# Editing a nanobody against the CUB domain of nas-39

The target was the CUB domain of zinc metalloproteinase nas-39 from *Caenorhabditis elegans*.

Target sequence: CGGRLTAESTPGHIYSHATFSDSKYGKNQDCSWIVRAKSPGRGVRIQFSTFNIESEEGCQYDYIEIYDGPEATLERLVGRFCGDTSPEVITSTGPELLLIMHTDNAEEEKGFVAEYREA

Starting nanobody, numbered sequentially along the chain: QVQLQESGGGLVQPGGSLRLSCAASGFTFSKYVMSWVRQAPGEGREWVSGISSKGRITDYADSVKGRFTIARDNVKNTLYLLMDSLKSDDTAVYYCAKLYGYYPRVINNYASSWGQGTQVTVSS

Co-folded model of the target and the binder:
């Protein structure tokens, strides 16, 4: 899971795991996706069509995080998400956006599908 | 359309108390993390406090910890900030903010929506 992706005018997709919809996401995963806009001066827009991550108040166990930029710094953290409510549409201010998924050793759910494009 | 309307500010003496309210509409209030952020004249915005969607997790800036209490009423769609032992350094415009995600501490301006603010002035 994870990788470096290019956002273009047509949407690309990120799946939480290779067997999405047929099985739940795996335990003890640490995945990262860096999405870079193809065109100079553009950012990355991401939205979730499906989102189901183990819910716990605090999102301590399973979660995704979205960062405005290529680095996982607290200054750039846009939000941490879990549960069954899709994150709002997020557009980066620069050319890159980072998506992280973390899962612990218990409780799995359906996962997510994200759609990204340059903006 | 998301609407956040702060109220309850005013002029108070040092050591006094105020309760701020933020009426929320245009979104499902109980699904979102909320926070209070303040801005003193000539300064940047400072995160004050945050509260999880169900209210079980709260957090506070060190400068207000022990003096301020954040609370929410998910039936009335209202966020509160109870401010005790007010100091002149607490003088600021206080804003209600709807956050993108679950992480209640917002160190910068990644709130998805902001209110118009309510003025709190602490002076002798």
């Amino acid at each position: 899971c994870g990788g470096r992706l290019t956002a273009e005018s047509t949407p690309g997709h990120i799946y939480s795991h290779a067997t999405f919809s047929d099985s739940k996401y795996g335990k003890n995963q640490d995945c990262s996706w860096i999405v870079r806009a193809k065109s100079p001066g553009r950012g990355v827009r991401i939205q979730f069509s499906t989102f189901n991550i183990e819910s716990e108040e605090g999102c301590q166990y399973d979660y995704i995080e979205i960062y405005d930029g290529p680095e996982a710094t607290l200054e750039r953290l846009v939000g941490r998400f879990c549960g069954d409510t899709s994150p709002e549409v997020i557009t980066s201010t620069g050319p890159e956006l980072l998506l992280i998924m973390h899962t612990d050793n218990a409780e799995e759910e359906k996962g997510f599908v994200a759609e990204y494009r340059e903006a | 359309q998301v609407q956040l309307q702060e109220s309850g500010g005013g002029l108070v003496q040092p050591g006094g108390s105020l309760r701020l309210s933020c009426a929320a509409s245009g979104f499902t209030f109980s699904k979102y993390v909320m926070s209070w952020v303040r801005q003193a004249p000539g300064e940047g915005r400072e995160w004050v406090s945050g509260i999880s969607s169900k209210g079980r997790i709260t957090d506070y800036a060190d400068s207000v910890k022990g003096r301020f209490t954040i609370a929410r009423d998910n039936v009335k769609n209202t966020l509160y900030l109870l401010m005790d032992s007010l100091k002149s350094d607490d003088t600021a415009v206080y804003y209600c903010a709807k956050l993108y995600g679950y992480y209640p501490r917002v160190i910068n301006n990644y709130a998805s929506s902001w209110g118009q603010g309510t003025q709190v002035t602490v002076s002798s």

Every structure and outcome here was computed, and none was measured.

## Design 1: S52I

The S52I variant was predicted to bind less tightly than the starting nanobody, which remained the incumbent. In CDR2, Ser52 had hydrogen-bonded to target Glu57, whereas the variant had no reliable binding pose. Isoleucine lacks a hydroxyl and probably crowded the carboxylate.

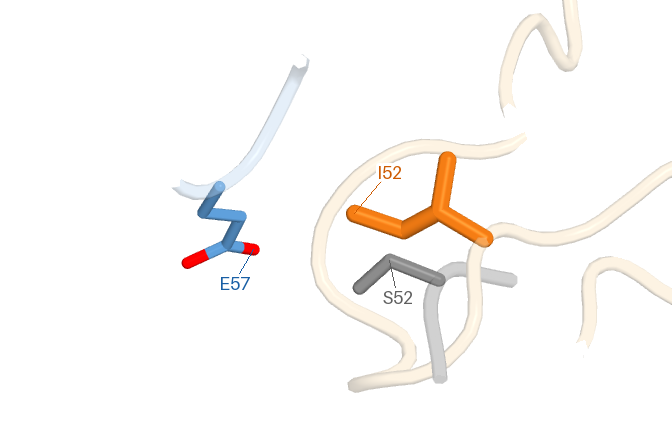
S52I beside target Glu57, with the old side chain gray, the new one orange and target residues blue. Throughout, dashed lines are the polar contacts of just the one model drawn; some don't hold up in repeat predictions, and the text doesn't count them.

## Design 2: K98R

The short version for K98R was likely worse binding. Lys98 in CDR3 had formed a salt bridge with target Glu88, and the arginine variant could not be placed with confidence. Since the charge was preserved, the side chain's reach or shape probably mattered too.

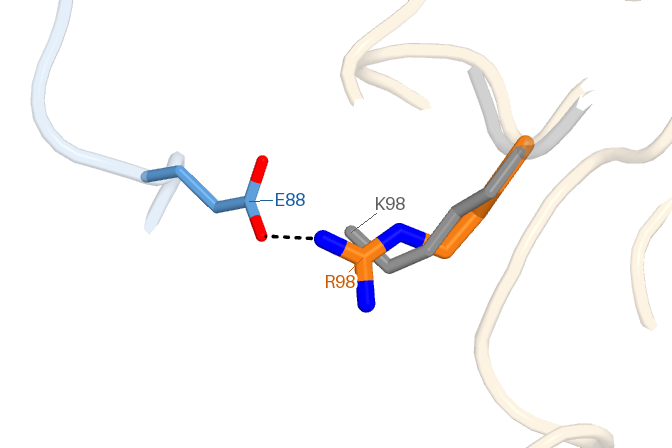
K98R with target Glu88.

## Design 3: K31D

Once K31D was introduced, the modelled interaction weakened. Lys31 in CDR1 had only grazed target Thr85, yet the variant yielded no dependable pose. So faint a contact did not explain the cost of this charge reversal.

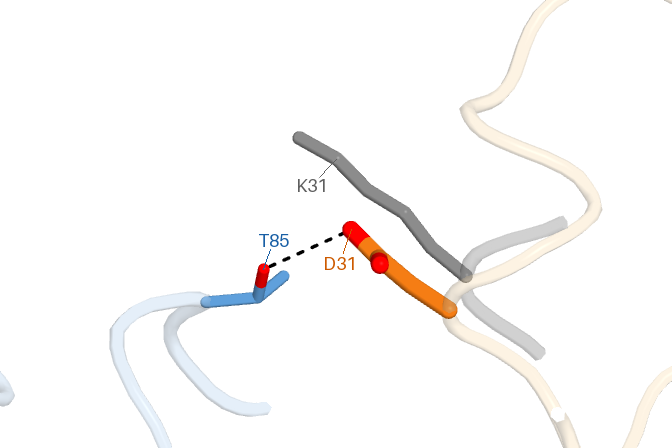
K31D beside target Thr85.

## Design 4: K54H and N108I

Carrying K54H and N108I, the computed complex appeared less stable than the incumbent. Lys54 in CDR2 had rested against target Glu57, while Asn108 in CDR3 had no consistent partner. The variant's placement was uncertain. Losing a positive charge near Glu57 may have hurt, but neither edit was tested alone.

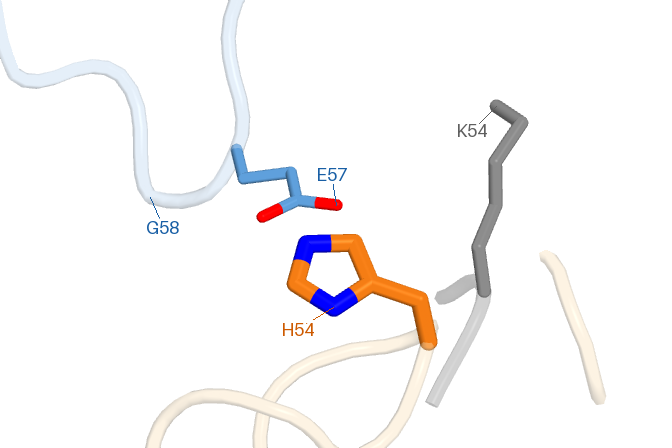
K54H with target Glu57 and Gly58.

## Design 5: G101Y

Against this target, G101Y was predicted to be unfavorable. Gly101 in CDR3 had brushed target Gly79, Arg80 and Phe81, and no convincing pose emerged with tyrosine. There may have been too little room for a ring so close to the target strand.

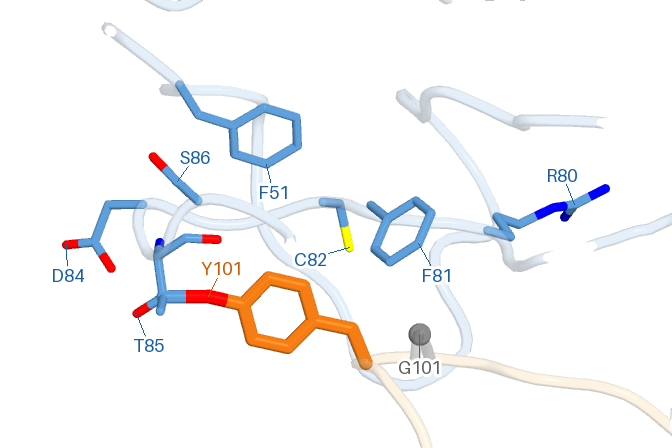
G101Y among target residues including Arg80, Phe81 and Cys82.

## Design 6: Y100P

The Y100P variant was expected to bind less tightly than the incumbent. Tyr100 in CDR3 had lain against target Val78, Phe81, Glu88 and Ile90, a largely hydrophobic patch. With proline, the binding arrangement was unresolved. Its small ring probably could not cover that surface and may have bent the loop.

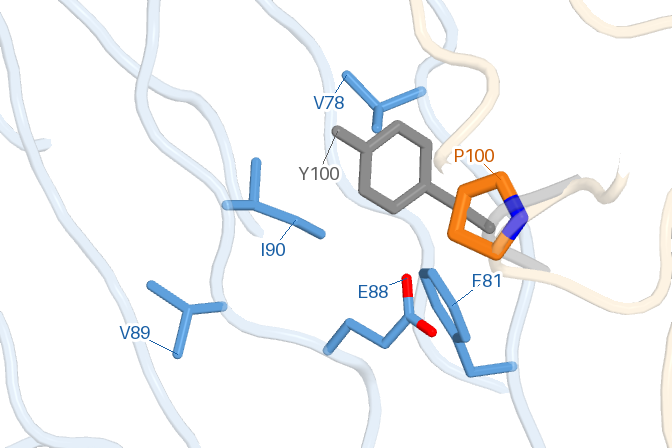
Y100P with target Val78, Phe81, Glu88, Val89 and Ile90.

## Design 7: Y102Q

For Y102Q, the prediction was better binding, and this design became the incumbent. At this CDR3 position, both residues touched target Cys59 and made a backbone-to-backbone hydrogen bond with target Arg80. These unchanged contacts did not explain the gain, though the slimmer, more flexible glutamine may have fitted more easily.

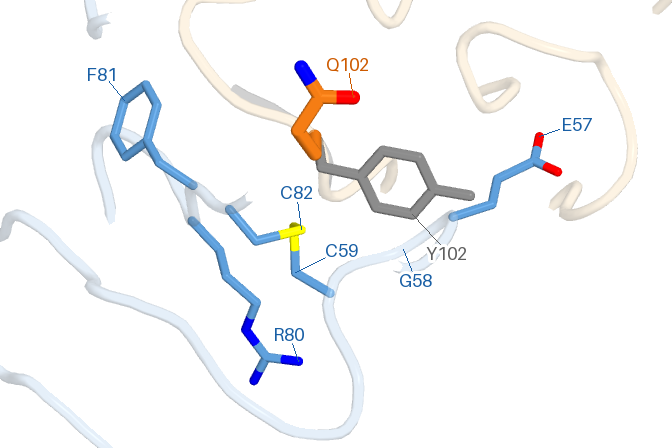
Y102Q near target Cys59, Arg80, Phe81 and Cys82.

## Design 8: Y110D

Once Y110D was introduced, the predicted interaction weakened sharply. Tyr110 in CDR3 had hydrogen-bonded to target Asp68 and nestled against it, Arg76, Leu77 and Val78. The variant lacked a trustworthy pose. Aspartate removed the aromatic surface and probably brought a repelling charge toward Asp68.

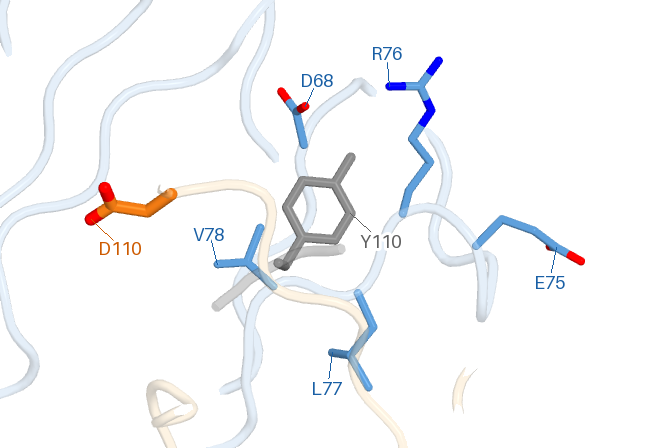
Y110D laid onto the incumbent's pose, with target Asp68, Glu75, Arg76, Leu77 and Val78.

## Design 9: K98G

Carrying K98G, the modelled complex appeared far less stable than the incumbent. Glycine could not replace the salt bridge from binder Lys98 to target Glu88, and the nanobody could not be positioned reliably. Together with K98R, this suggested that both the charge and the geometry of lysine suited the site.

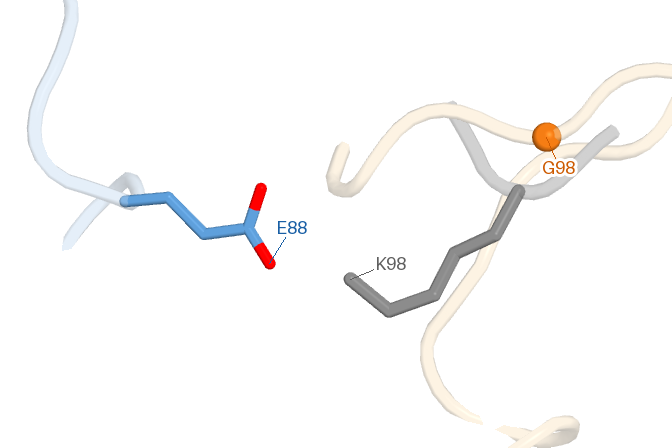
K98G with target Glu88.

## Design 10: N108R

The computed effect of N108R was unfavorable. In the current incumbent, Asn108 touched target Glu75 and hydrogen-bonded to its backbone, whereas arginine made no lasting contact. A nearby opposite charge did not guarantee a salt bridge, and the short amide apparently suited this loop arrangement better.

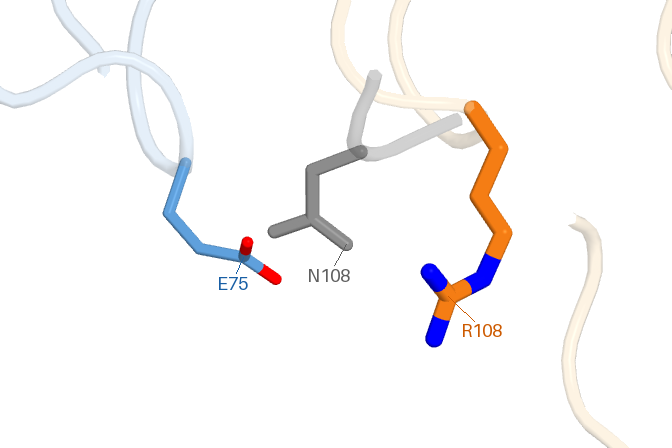
N108R beside target Glu75.

## Design 11: Y110M

The Y110M variant was predicted to bind less tightly than the incumbent. Methionine still touched target Asp68 and Val78, but lost tyrosine's hydrogen bond to Asp68 and its packing against Arg76 and Leu77. A new hydrogen bond from binder Asn108 to the backbone of target Leu77 did not compensate. The setback was milder than with aspartate, plausibly because methionine kept some packing and added no charge.

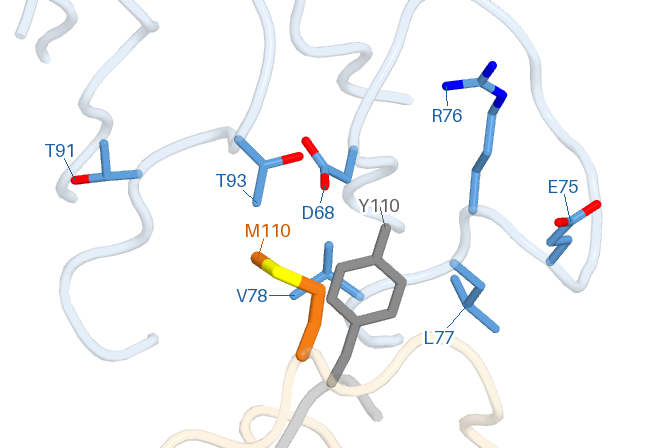
Y110M among target residues including Asp68, Arg76, Leu77 and Val78.

## Design 12: I107G

The short version for I107G was much better predicted binding, making this the new incumbent. Ile107 in CDR3 had leaned on Leu74 and Glu75 in a target helix. Glycine instead formed backbone-to-backbone hydrogen bonds with target Leu74 and Leu77.

Elsewhere, binder Tyr103 gained contact with target Gly58, and binder Arg105 with target Leu74, while binder Asn108 lost its hydrogen bond to Glu75. Glycine takes little space and permits unusual backbone angles, so it probably let the loop settle closer to the target.

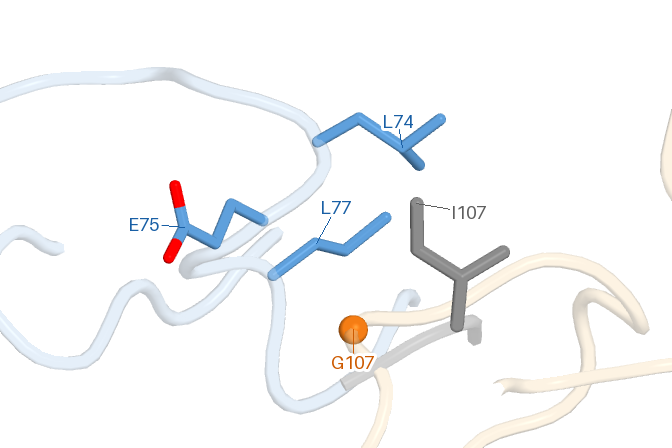
I107G with target Leu74, Glu75 and Leu77.

## Design 13: Y103N and V106I

Once Y103N and V106I were introduced into CDR3, the computed interaction weakened. Tyr103 had touched target Gly58 and Arg80; asparagine kept only Gly58, adding a hydrogen bond to its backbone. Ile106 retained valine's contact with target Leu77 and also reached Arg80, and binder Tyr100 gained contact with target Glu88.

However, binder Gly107 lost its backbone bonds and binder Arg105 left target Leu74. Those losses probably outweighed the gains, though neither edit could be blamed individually.

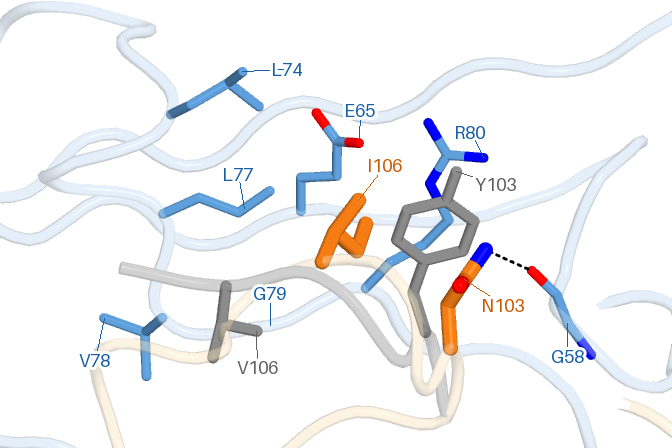
Y103N and V106I among target residues including Gly58, Leu74, Leu77 and Arg80.

## Design 14: R105N

Carrying R105N, the predicted complex appeared far less stable than the incumbent. Arg105 in CDR3 had rested on target Leu74, but asparagine found no regular partner. Binder Gly107 again lost its backbone bonds, while binder Tyr100 gained contact with target Glu88. Arginine's long aliphatic stem can pack against leucine and may have held the neighboring backbone in place.

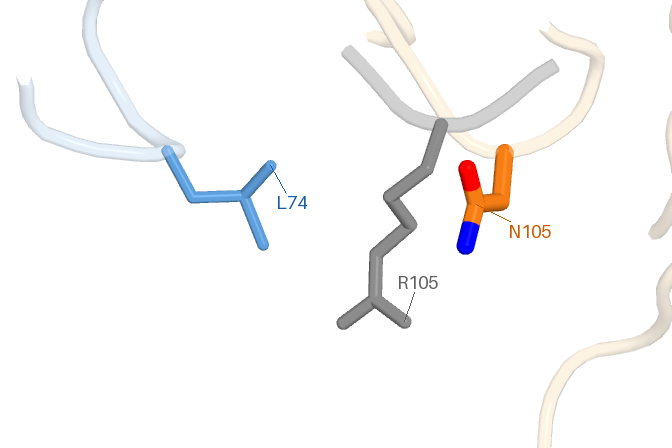
R105N beside target Leu74.

## Design 15: Q102M and S112H

Together, Q102M and S112H were predicted to be strongly unfavorable. Met102 kept glutamine's contact with target Cys59 and its backbone bond with Arg80. Further along CDR3, His112 hydrogen-bonded to target Glu88 as serine had, and also pressed against it. These contacts did not account for the large decline, and the edits' effects could not be separated.

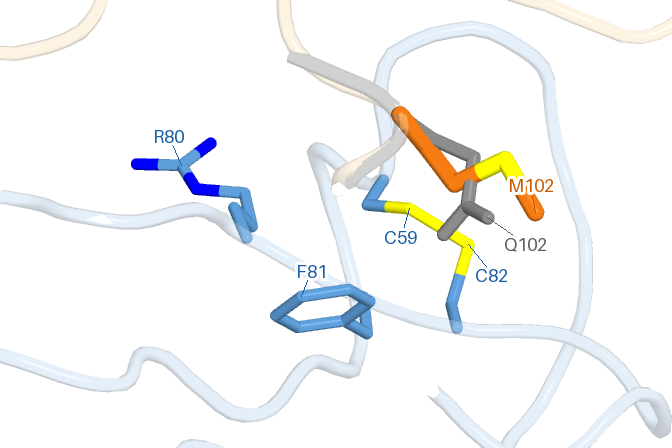
Q102M with target Cys59, Arg80, Phe81 and Cys82.

## Design 16: Y103V and N108A

The variant with Y103V and N108A was expected to bind more tightly than the incumbent, and replaced it. Val103 preserved tyrosine's contacts with target Gly58 and Arg80, while binder position 108 had no persistent partner before or after. Binder Tyr100 gained contact with target Glu88, but the backbones of binder Lys54, Gly55 and Arg56 lost hydrogen bonds to target Glu57. Smaller side chains may have eased the fit of CDR3, though the contacts gave no clear explanation and neither edit was isolated.

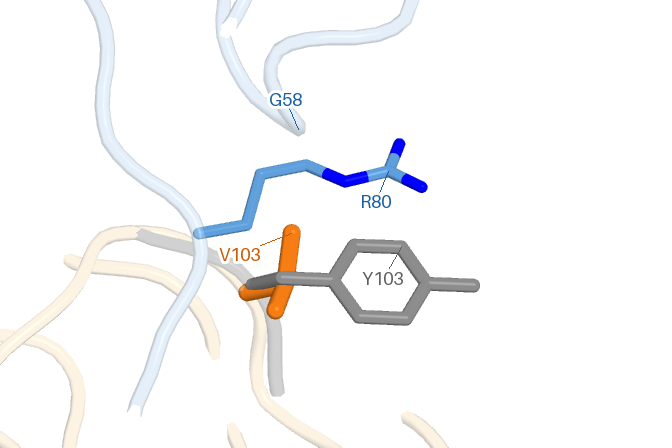
Y103V with target Gly58 and Arg80.

## Design 17: I57R

For I57R, the prediction was essentially no change in binding, so the incumbent stayed. Ile57 in CDR2 had touched target Glu57. Arginine kept that contact, reached target Gly58 and formed a salt bridge with target Glu56. The cost of stripping water from the charges and ordering a long side chain may have cancelled the benefit.

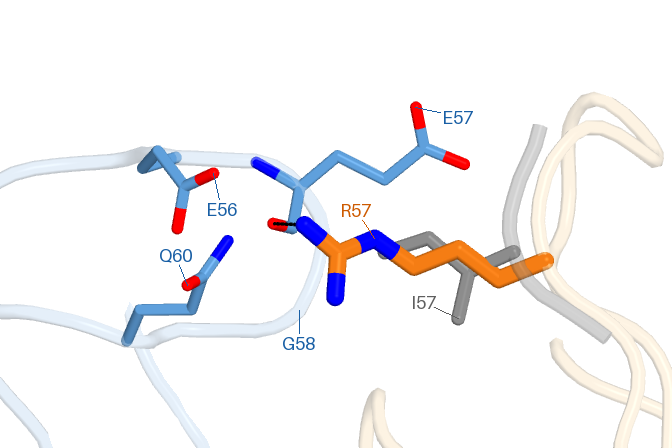
I57R with target Glu56, Glu57, Gly58 and Gln60.

## The final design and the target's preferences

Design 16 was the best overall. It carried Y102Q, Y103V, I107G and N108A, and was predicted to bind far better than the start.

Final sequence: QVQLQESGGGLVQPGGSLRLSCAASGFTFSKYVMSWVRQAPGEGREWVSGISSKGRITDYADSVKGRFTIARDNVKNTLYLLMDSLKSDDTAVYYCAKLYGQVPRVGANYASSWGQGTQVTVSS

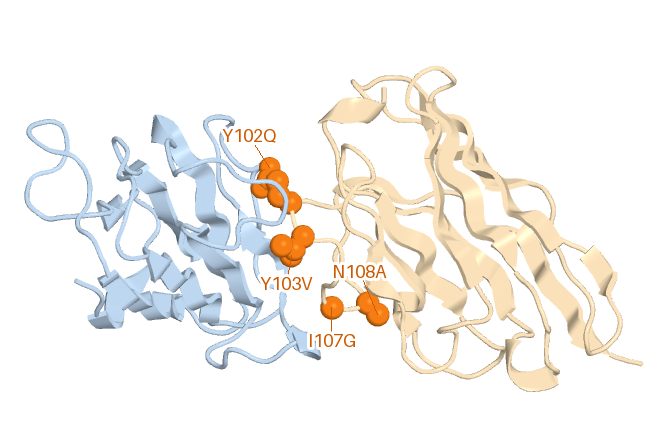
The whole final complex, with the target pale blue, the binder pale orange and side chains that differ from the start as orange spheres.

The predictions favored an interface carried mainly by CDR3. They preferred binder Tyr100 on the hydrophobic patch of target Val78, Phe81 and Ile90, and binder Tyr110 for both packing and a hydrogen bond to target Asp68. Target Glu88 paired with binder Lys98 and Ser112, and target Glu57 with the small hydroxyl side chain of Ser52 in CDR2.

They also favored close backbone contact, with binder Gln102 beside target Arg80, and Gly107 beside target Leu74 and Leu77, apparently supported by the long Arg105. Glycine was preferred to tyrosine at binder position 101, and compact Val103 and Ala108 were favored as a pair.

The predictions argued against bulk at binder positions 52 and 101, proline at 100, aspartate at 31 or 110, replacing Lys98 and shortening Arg105. Extra side-chain contacts were no assurance of tighter predicted binding, particularly when the backbone bonds of Gly107 were lost in exchange.